The target is a C_GCAxxG_C_C family protein from Eubacteriales: MSEREKTAVRLFASGVNCAQAVLMTYADIAGLTQEQAARVACGLGGGIGRLRDNCGAFSSAVMLCAALEGADGAKPEHRPQTYARVQRVYRAFIARNGSICCAELLGREKKPESPTPDARTNAYYSSRPCAKIIRMTCKIIDEMLAENAAGQED

The starting design is a 75-residue minibinder: NMPSKKETEEYKAILRQFLKDFTKATPETLIKIKRAYYKIYRKNKKAKALEELMDDVEIIIMLLAGLAGVSEEPD

Computed backbone of the complex, before any changes:
Amino acid sequence: MSEREKTAVRLFASGVNCAQAVLMTYADIAGLTQEQAARVACGLGGGIGRLRDNCGAFSSAVMLCAALEGADGAKPEHRPQTYARVQRVYRAFIARNGSICCAELLGREKKPESPTPDARTNAYYSSRPCAKIIRMTCKIIDEMLAENAAGQED
Amino acid sequence: NMPSKKETEEYKAILRQFLKDFTKATPETLIKIKRAYYKIYRKNKKAKALEELMDDVEIIIMLLAGLAGVSEEPD
């Protein structure tokens, strides 16, 4: 595993949610502190606050698309480039994981659950693909960073 | 330096069983898994055929070490 992949899995193992694990791992790229990244990503865990919608790891990768080299999501002229990166993240995520939906990834019906997070136990980690999905999400982000460094003009 | 073929297959079997279900893993189980992982990894870290297995096991070691509040490495 890469150093970023190990960092993200360690963060998840420490108790942060999947969205926090990814965004905090790449906080430097996003121009955020660890605390800021944890704060802004928090609500995206559990597939948007346990609605079991879009995976929090995917959502954090989407947020990073606006902060990758040469793109600034605050500038309207950069929006097409950001959306193109989001679409690349989407395709890569589907290719690796089969879905962007938390409920589908967990093998559950998509419906709102209690706002109380599940306890972290052996059973929690054994029954869920989340740590592997977090690792795969880091691979997707790193591939995009490597493509930008290879001298694509914007 | 490398474990025998029989020893390697025994360690792989331990790791594969662990990957299937670690719901009932105990501290003793984690010690055995860490030993098996590091014996294969340290001796075979460039063996491409084992790379995915070793990455999957490393993830689970990190998760379980976090739950237990212990080191990811063997004592």
């Amino acid at each position: 595993m890469s150093e970023r992949e190990k960092t993200a899995v360690r963060l998840f193992a420490s108790g942060v949610n999947c969205a926090q694990a990814v965004l905090m791992t790449y906080a430097d790229i996003a121009g955020l502190t660890q605390e800021q990244a944890a704060r802004v990503a928090c609500g995206l865990g559990g597939g948007i606050g346990r609605l079991r919608d879009n995976c929090g790891a995917f959502s954090s990768a989407v947020m990073l698309c606006a902060a990758l080299e040469g793109a600034d999501g605050a500038k309207p002229e950069h929006r097409p480039q950001t959306y193109a990166r989001v679409q690349r993240v989407y395709r890569a995520f589907i290719a690796r994981n089969g879905s962007i939906c938390c409920a589908e990834l967990l093998g559950r019906e998509k419906k709102p659950e209690s706002p109380t997070p599940d306890a972290r136990t052996n059973a929690y980690y054994s029954s869920r693909p989340c740590a592997k999905i977090i690792r795969m999400t880091c691979k997707i982000i790193d591939e995009m960073l490597a493509e930008n460094a290879a001298g694509q003009e914007d | 330096n490398m474990p025998s073929k029989k020893e390697t297959e025994e360690y792989k079997a331990i790791l594969r069983q662990f990957l299937k279900d670690f719901t009932k893993a105990t501290p003793e189980t984690l010690i055995k898994i860490k030993r098996a992982y590091y014996k294969i990894y340290r001796k075979n870290k460039k063996a491409k055929a084992l790379e995915e297995l070793m990455d999957d096991v490393e993830i689970i070691i990190m998760l379980l070490a976090g739950l237990a509040g212990v080191s990811e490495e063997p004592d």

The site combines the target's N-terminal stretch, Met1 to Ala13, with its segment from Arg120 to Arg135. The binder meets it with helices 1 and 3 and nearby loops, using residues numbered from 21 to 73. All structures and outcomes here are predicted rather than measured, and real binding may differ.

Q: Binder Met62, on helix 3, rests against the target's Lys6, Val9 and Arg10. Is methionine 62 to glutamine an upgrade over the starting design?

A: No, it is a large predicted downgrade. No reliable bound arrangement emerges. A polar amide probably suits valine and the carbon stems of lysine and arginine poorly.

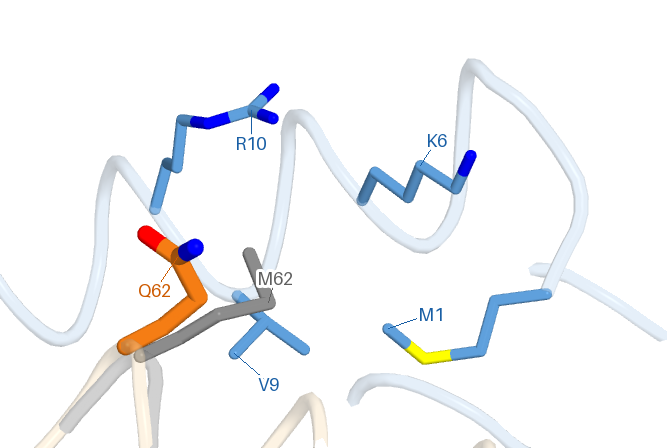
Methionine 62 to glutamine, with the old side chain gray, the new one orange, and target Met1, Lys6, Val9 and Arg10 blue. Dashes in these pictures mark polar contacts in a single prediction; some don't hold up in repeat predictions, and the text doesn't count them.

Q: Binder Glu58, on helix 3, lies against target Met1. Does glutamate 58 to methionine affect binding?

A: It seems to: predicted binding improves greatly, making this the current lead. Met58 still touches Met1, plausibly a better partner for a greasy chain than for a charged one. Binder Thr23 gains a backbone hydrogen bond to Asn122, while Leu64 eases away from that residue.

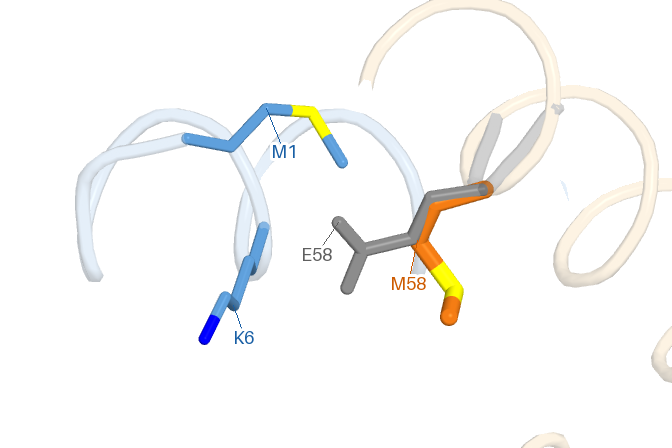
Glutamate 58 to methionine, beside target Met1 and Lys6.

Q: Binder Ala25, in a loop, hydrogen-bonds through its backbone to target Asn122. Does alanine 25 to serine leave binding better or worse than in the current lead?

A: Worse, as modelled. That bond survives, but binder Asp21 and Phe22 lose their hydrogen bonds to Ser126, suggesting that the end of helix 1 shifts.

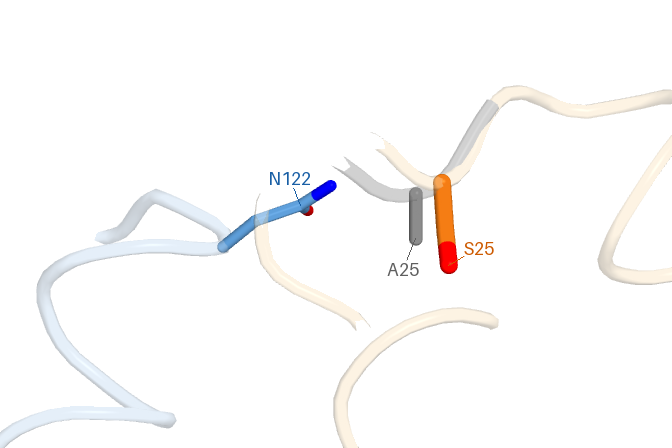
Alanine 25 to serine, beside target Asn122.

Q: Target Asn122 bonds to Ala25 and is just grazed by Leu64 on helix 3. Is alanine 25 to threonine, with leucine 64 to histidine, an upgrade?

A: No, it is a computed downgrade. His64 hydrogen-bonds to Asn122, but Thr25 loses the backbone bond, and Phe22 loses its Tyr125 contact and Ser126 bond. These losses may outweigh the gain, though neither substitution is tested alone.

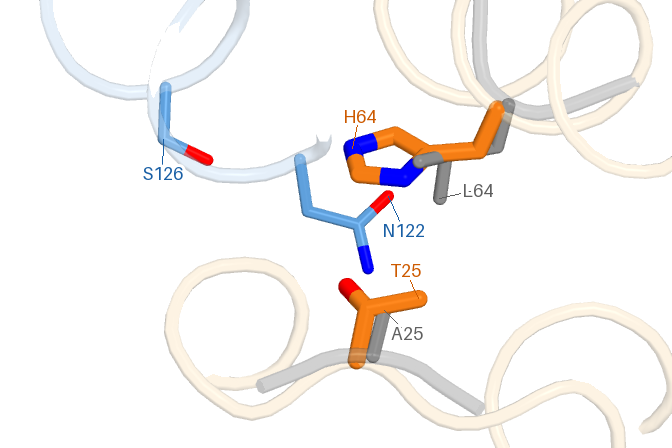
Alanine 25 to threonine and leucine 64 to histidine, with target Asn122 and Ser126.

Q: Glu72, in the binder's tail, forms a salt bridge with target Arg10. Does glutamate 72 to methionine affect binding?

A: Apparently so: predicted binding weakens. Met72 finds no lasting partner, probably because this position needs a negative charge to hold the arginine.

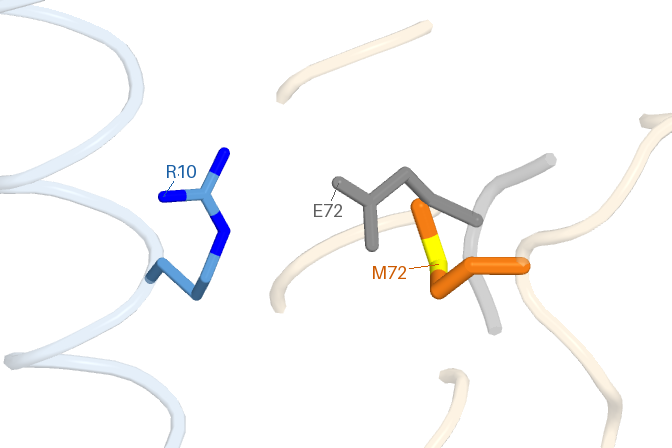
Glutamate 72 to methionine, near target Arg10.

Q: On helix 3, Ile59 touches target Met1 and Val9, while Met62 covers Lys6, Val9 and Arg10. Is binding better or worse with isoleucine 59 to valine plus methionine 62 to arginine?

A: Far worse, by prediction, with no dependable placement of the binder. A positive charge beside Lys6 and Arg10 is a plausible cause, but this step cannot separate the substitutions.

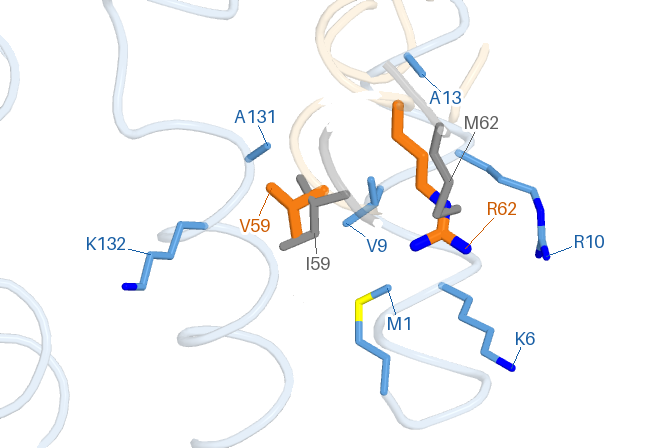
Isoleucine 59 to valine and methionine 62 to arginine, laid onto the earlier design's pose near target Met1, Lys6, Val9 and Arg10.

Q: Asp55, on helix 3, hydrogen-bonds to the backbone of target Met1 and forms a salt bridge with Arg135. Is aspartate 55 to glutamate an upgrade?

A: No, a downgrade is expected. Glu55 keeps the salt bridge but loses the hydrogen bond. The shorter aspartate seems to have the reach that serves both partners.

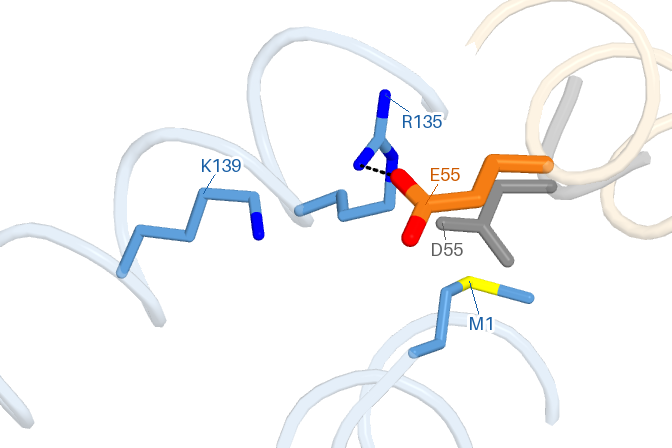
Aspartate 55 to glutamate, with target Met1, Arg135 and Lys139.

Q: Phe22, on helix 1, leans on target Tyr125 and Ser126, and its backbone bonds to Ser126. Does phenylalanine 22 to methionine affect binding?

A: It seems to: modelled binding weakens. Met22 only brushes Asn122 and Ser126, and neighbouring Asp21 and Thr23 lose contacts. The rigid ring may help seat this part of the binder.

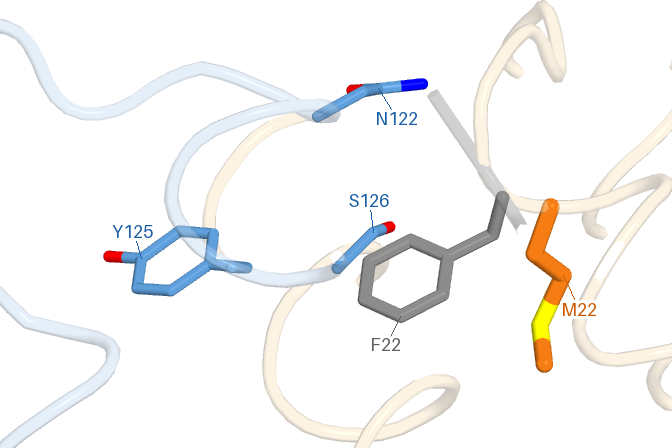
Phenylalanine 22 to methionine, with target Asn122, Tyr125 and Ser126.

Q: Met62 covers the patch around target Val9, and Leu64 skims Asn122. Does methionine 62 to histidine, with leucine 64 to glutamine, leave binding better or worse?

A: Much worse, in the prediction, and no trustworthy complex forms. This fits a dislike of polar groups at position 62, although Gln64 may contribute.

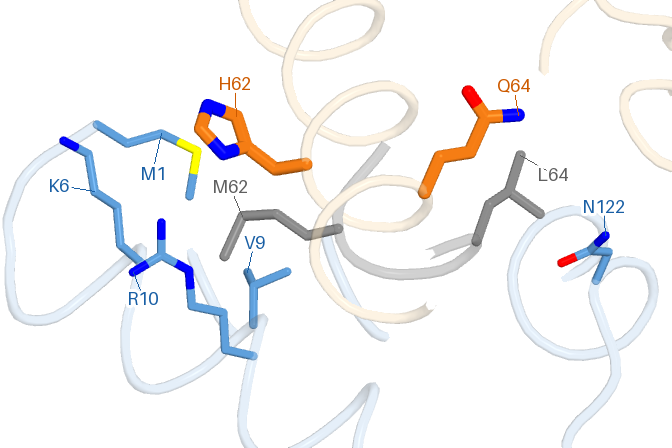
Methionine 62 to histidine and leucine 64 to glutamine, with target Lys6, Val9, Arg10 and Asn122.

Q: Phe22 sits against target Tyr125 and Ser126, and Met62 against Lys6, Val9 and Arg10. Is phenylalanine 22 to tyrosine, with methionine 62 to tryptophan, an upgrade?

A: No, it is a large computed downgrade. Trp62 keeps those partners and adds Met1, while Tyr22 touches Ser126 but loses the backbone bond and Tyr125. Extra bulk at either position may disturb the fit.

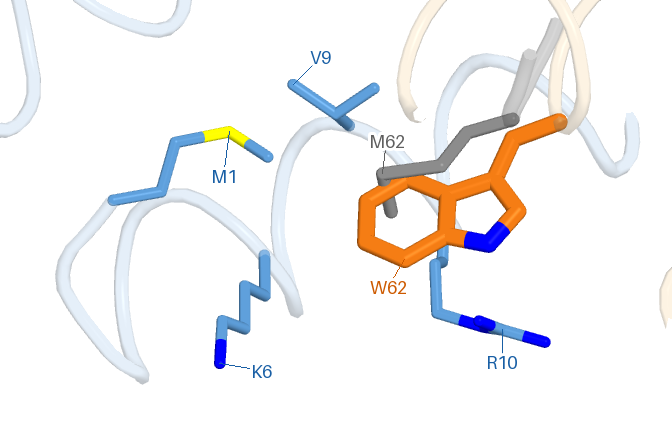
Methionine 62 to tryptophan, with target Met1, Lys6, Val9 and Arg10.

Q: Consider Phe22 again, against target Tyr125 and Ser126. Does phenylalanine 22 to aspartate affect binding?

A: It appears to: predicted binding weakens. Asp22 makes no stable contact, and Thr23 leaves target Ala123. A short, charged side chain presumably cannot replace the ring's nonpolar surface.

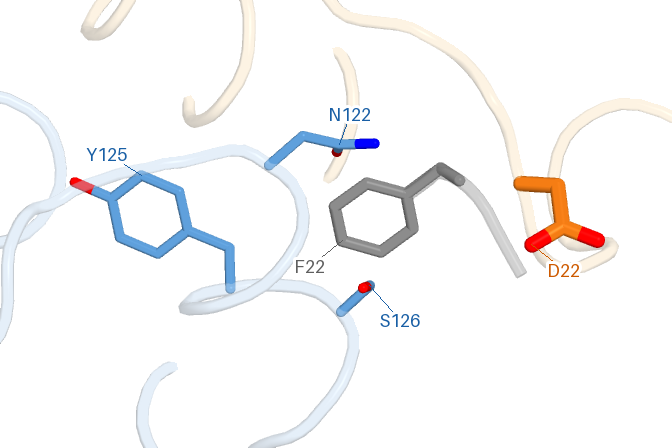
Phenylalanine 22 to aspartate, with target Asn122, Tyr125 and Ser126.

Q: Asp56, on helix 3, only just reaches target Lys132 and Arg135. Does aspartate 56 to phenylalanine leave binding better or worse?

A: Far worse, as modelled. Phe56 settles on nothing, and Asp21 and Phe22 lose their bonds to Ser126. Opposite charges attract without close contact, so the aspartate likely contributes more than its light touch suggests.

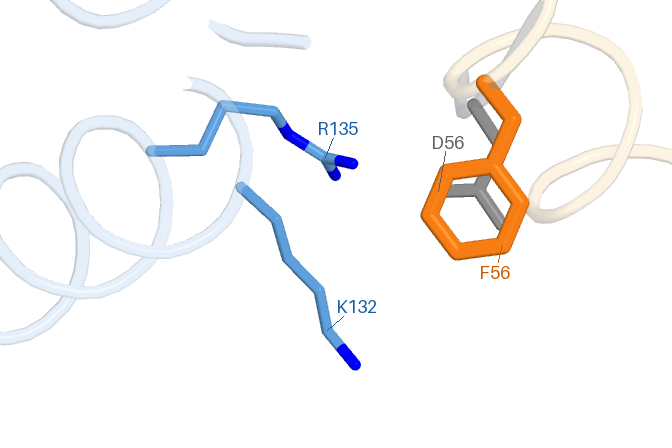
Aspartate 56 to phenylalanine, near target Lys132 and Arg135.

Q: Binder Ile59 contacts target Met1 and Val9. Is isoleucine 59 to threonine an upgrade?

A: Yes, it is a predicted upgrade, and Thr59 joins Met58 in the current lead. It touches Val9, Ala131 and Arg135 and hydrogen-bonds to that arginine, while binder Glu52 gains a salt bridge with Lys132. Threonine's methyl and hydroxyl seem suited to this border between nonpolar and charged surface.

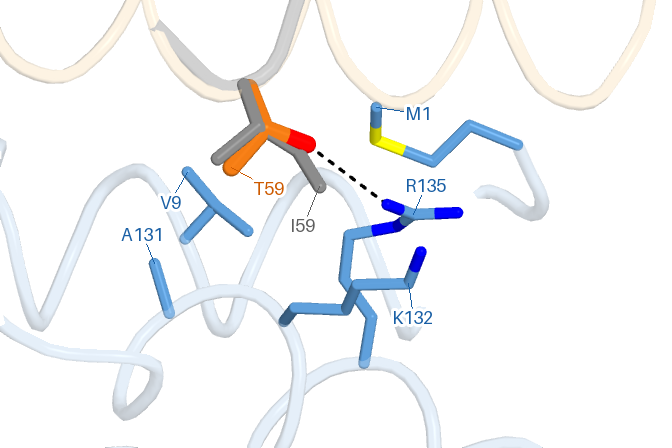
Isoleucine 59 to threonine, with target Val9, Ala131 and Arg135.

Q: Phe22 meets target Tyr125 and Ser126, while Asp55 links Met1 and Arg135. Does phenylalanine 22 to tyrosine, with aspartate 55 to leucine, affect binding?

A: It seems to: computed binding weakens sharply. Tyr22 again lacks the Tyr125 contact. Leu55 makes a backbone bond to Arg135 but gives up the salt bridge and the bond to Met1. Either substitution, or both, could be responsible.

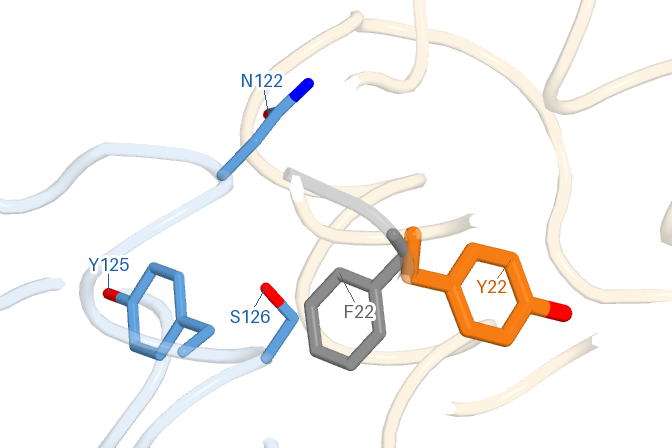
Phenylalanine 22 to tyrosine, with target Asn122, Tyr125 and Ser126.

Q: Ile60 and Ala68, on helix 3, have no consistent target contact. Is binding better or worse with isoleucine 60 to glutamine plus alanine 68 to tyrosine?

A: Better, by prediction, and both enter the current lead. Gln60 hydrogen-bonds to the backbone of Tyr125, and Tyr68 to Asn122. Phe22 leaves Tyr125, and its backbone bond moves from Ser126 to Asn122. The new polar links probably help, but the credit belongs to the pair.

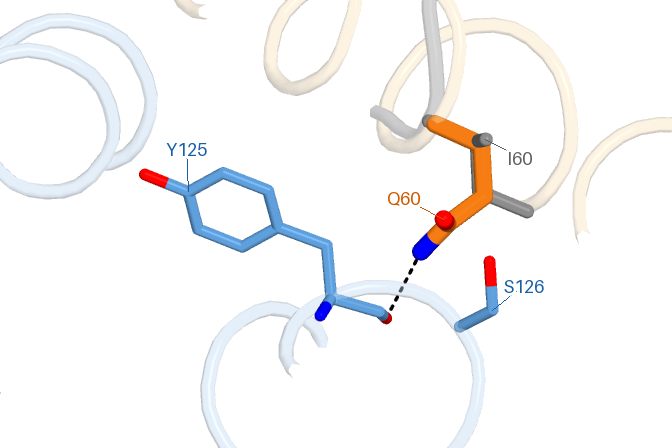
Isoleucine 60 to glutamine, with target Tyr125 and Ser126.

Q: Met62 now spans target Met1, Lys6, Val9 and Arg10. Is methionine 62 to isoleucine an upgrade?

A: No, it is a predicted sideways move, so methionine stays. Ile62 keeps only Val9 and Arg10, suggesting that nonpolar cover there is what matters most at this position.

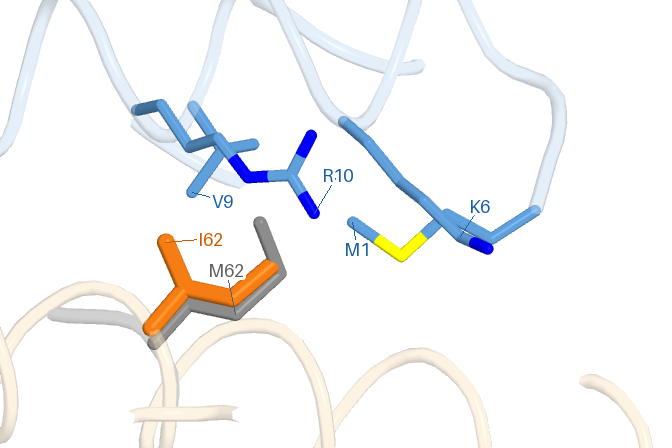
Methionine 62 to isoleucine, with target Met1, Lys6, Val9 and Arg10.

Q: Leu63, on helix 3, nestles among target Val9, Ala13, Tyr125 and Ala131. Does leucine 63 to isoleucine affect binding?

A: It seems to: modelled binding weakens. Ile63 misses Ala131, and binder Leu67 loses Tyr125. Branching nearer the backbone apparently fits this hollow less well.

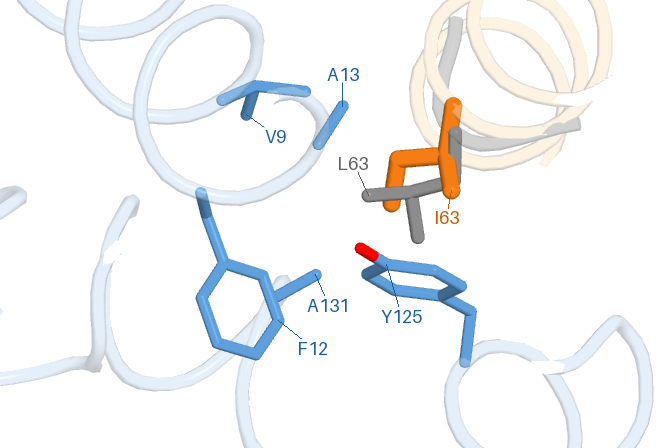
Leucine 63 to isoleucine, with target Val9, Phe12, Ala13, Tyr125 and Ala131.

The best design overall carries Met58, Thr59, Gln60 and Tyr68. It has a confidently modelled interface and is predicted to bind far better than the start: NMPSKKETEEYKAILRQFLKDFTKATPETLIKIKRAYYKIYRKNKKAKALEELMDDVMTQIMLLAGLYGVSEEPD

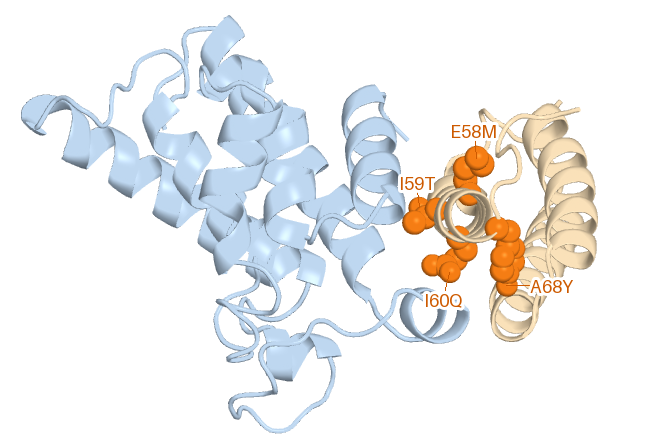
The final complex, with the target pale blue, the binder pale orange, and side chains that differ from the start as orange spheres.

What does this target want from a binder? The predictions favor a nonpolar centre on helix 3: methionine at 58 against target Met1, methionine or isoleucine at 62 over Val9 and Arg10, and leucine at 63 reaching Ala131. Around it they favor acidic side chains, with Asp55 and Asp56 facing Arg135 and Lys132, and Glu72 facing Arg10. They also favor hydrogen bonds from Thr59 to Arg135 and, taken together, from Gln60 and Tyr68 to Tyr125 and Asn122. Around the end of helix 1, Phe22 and Ala25 fare best among the residues tried.

The predictions argue against polar residues at 62, against replacing the acids at 56 or 72 with greasy side chains, and against assuming that a similar residue is harmless, since even small changes at 25, 55 and 63 weaken expected binding.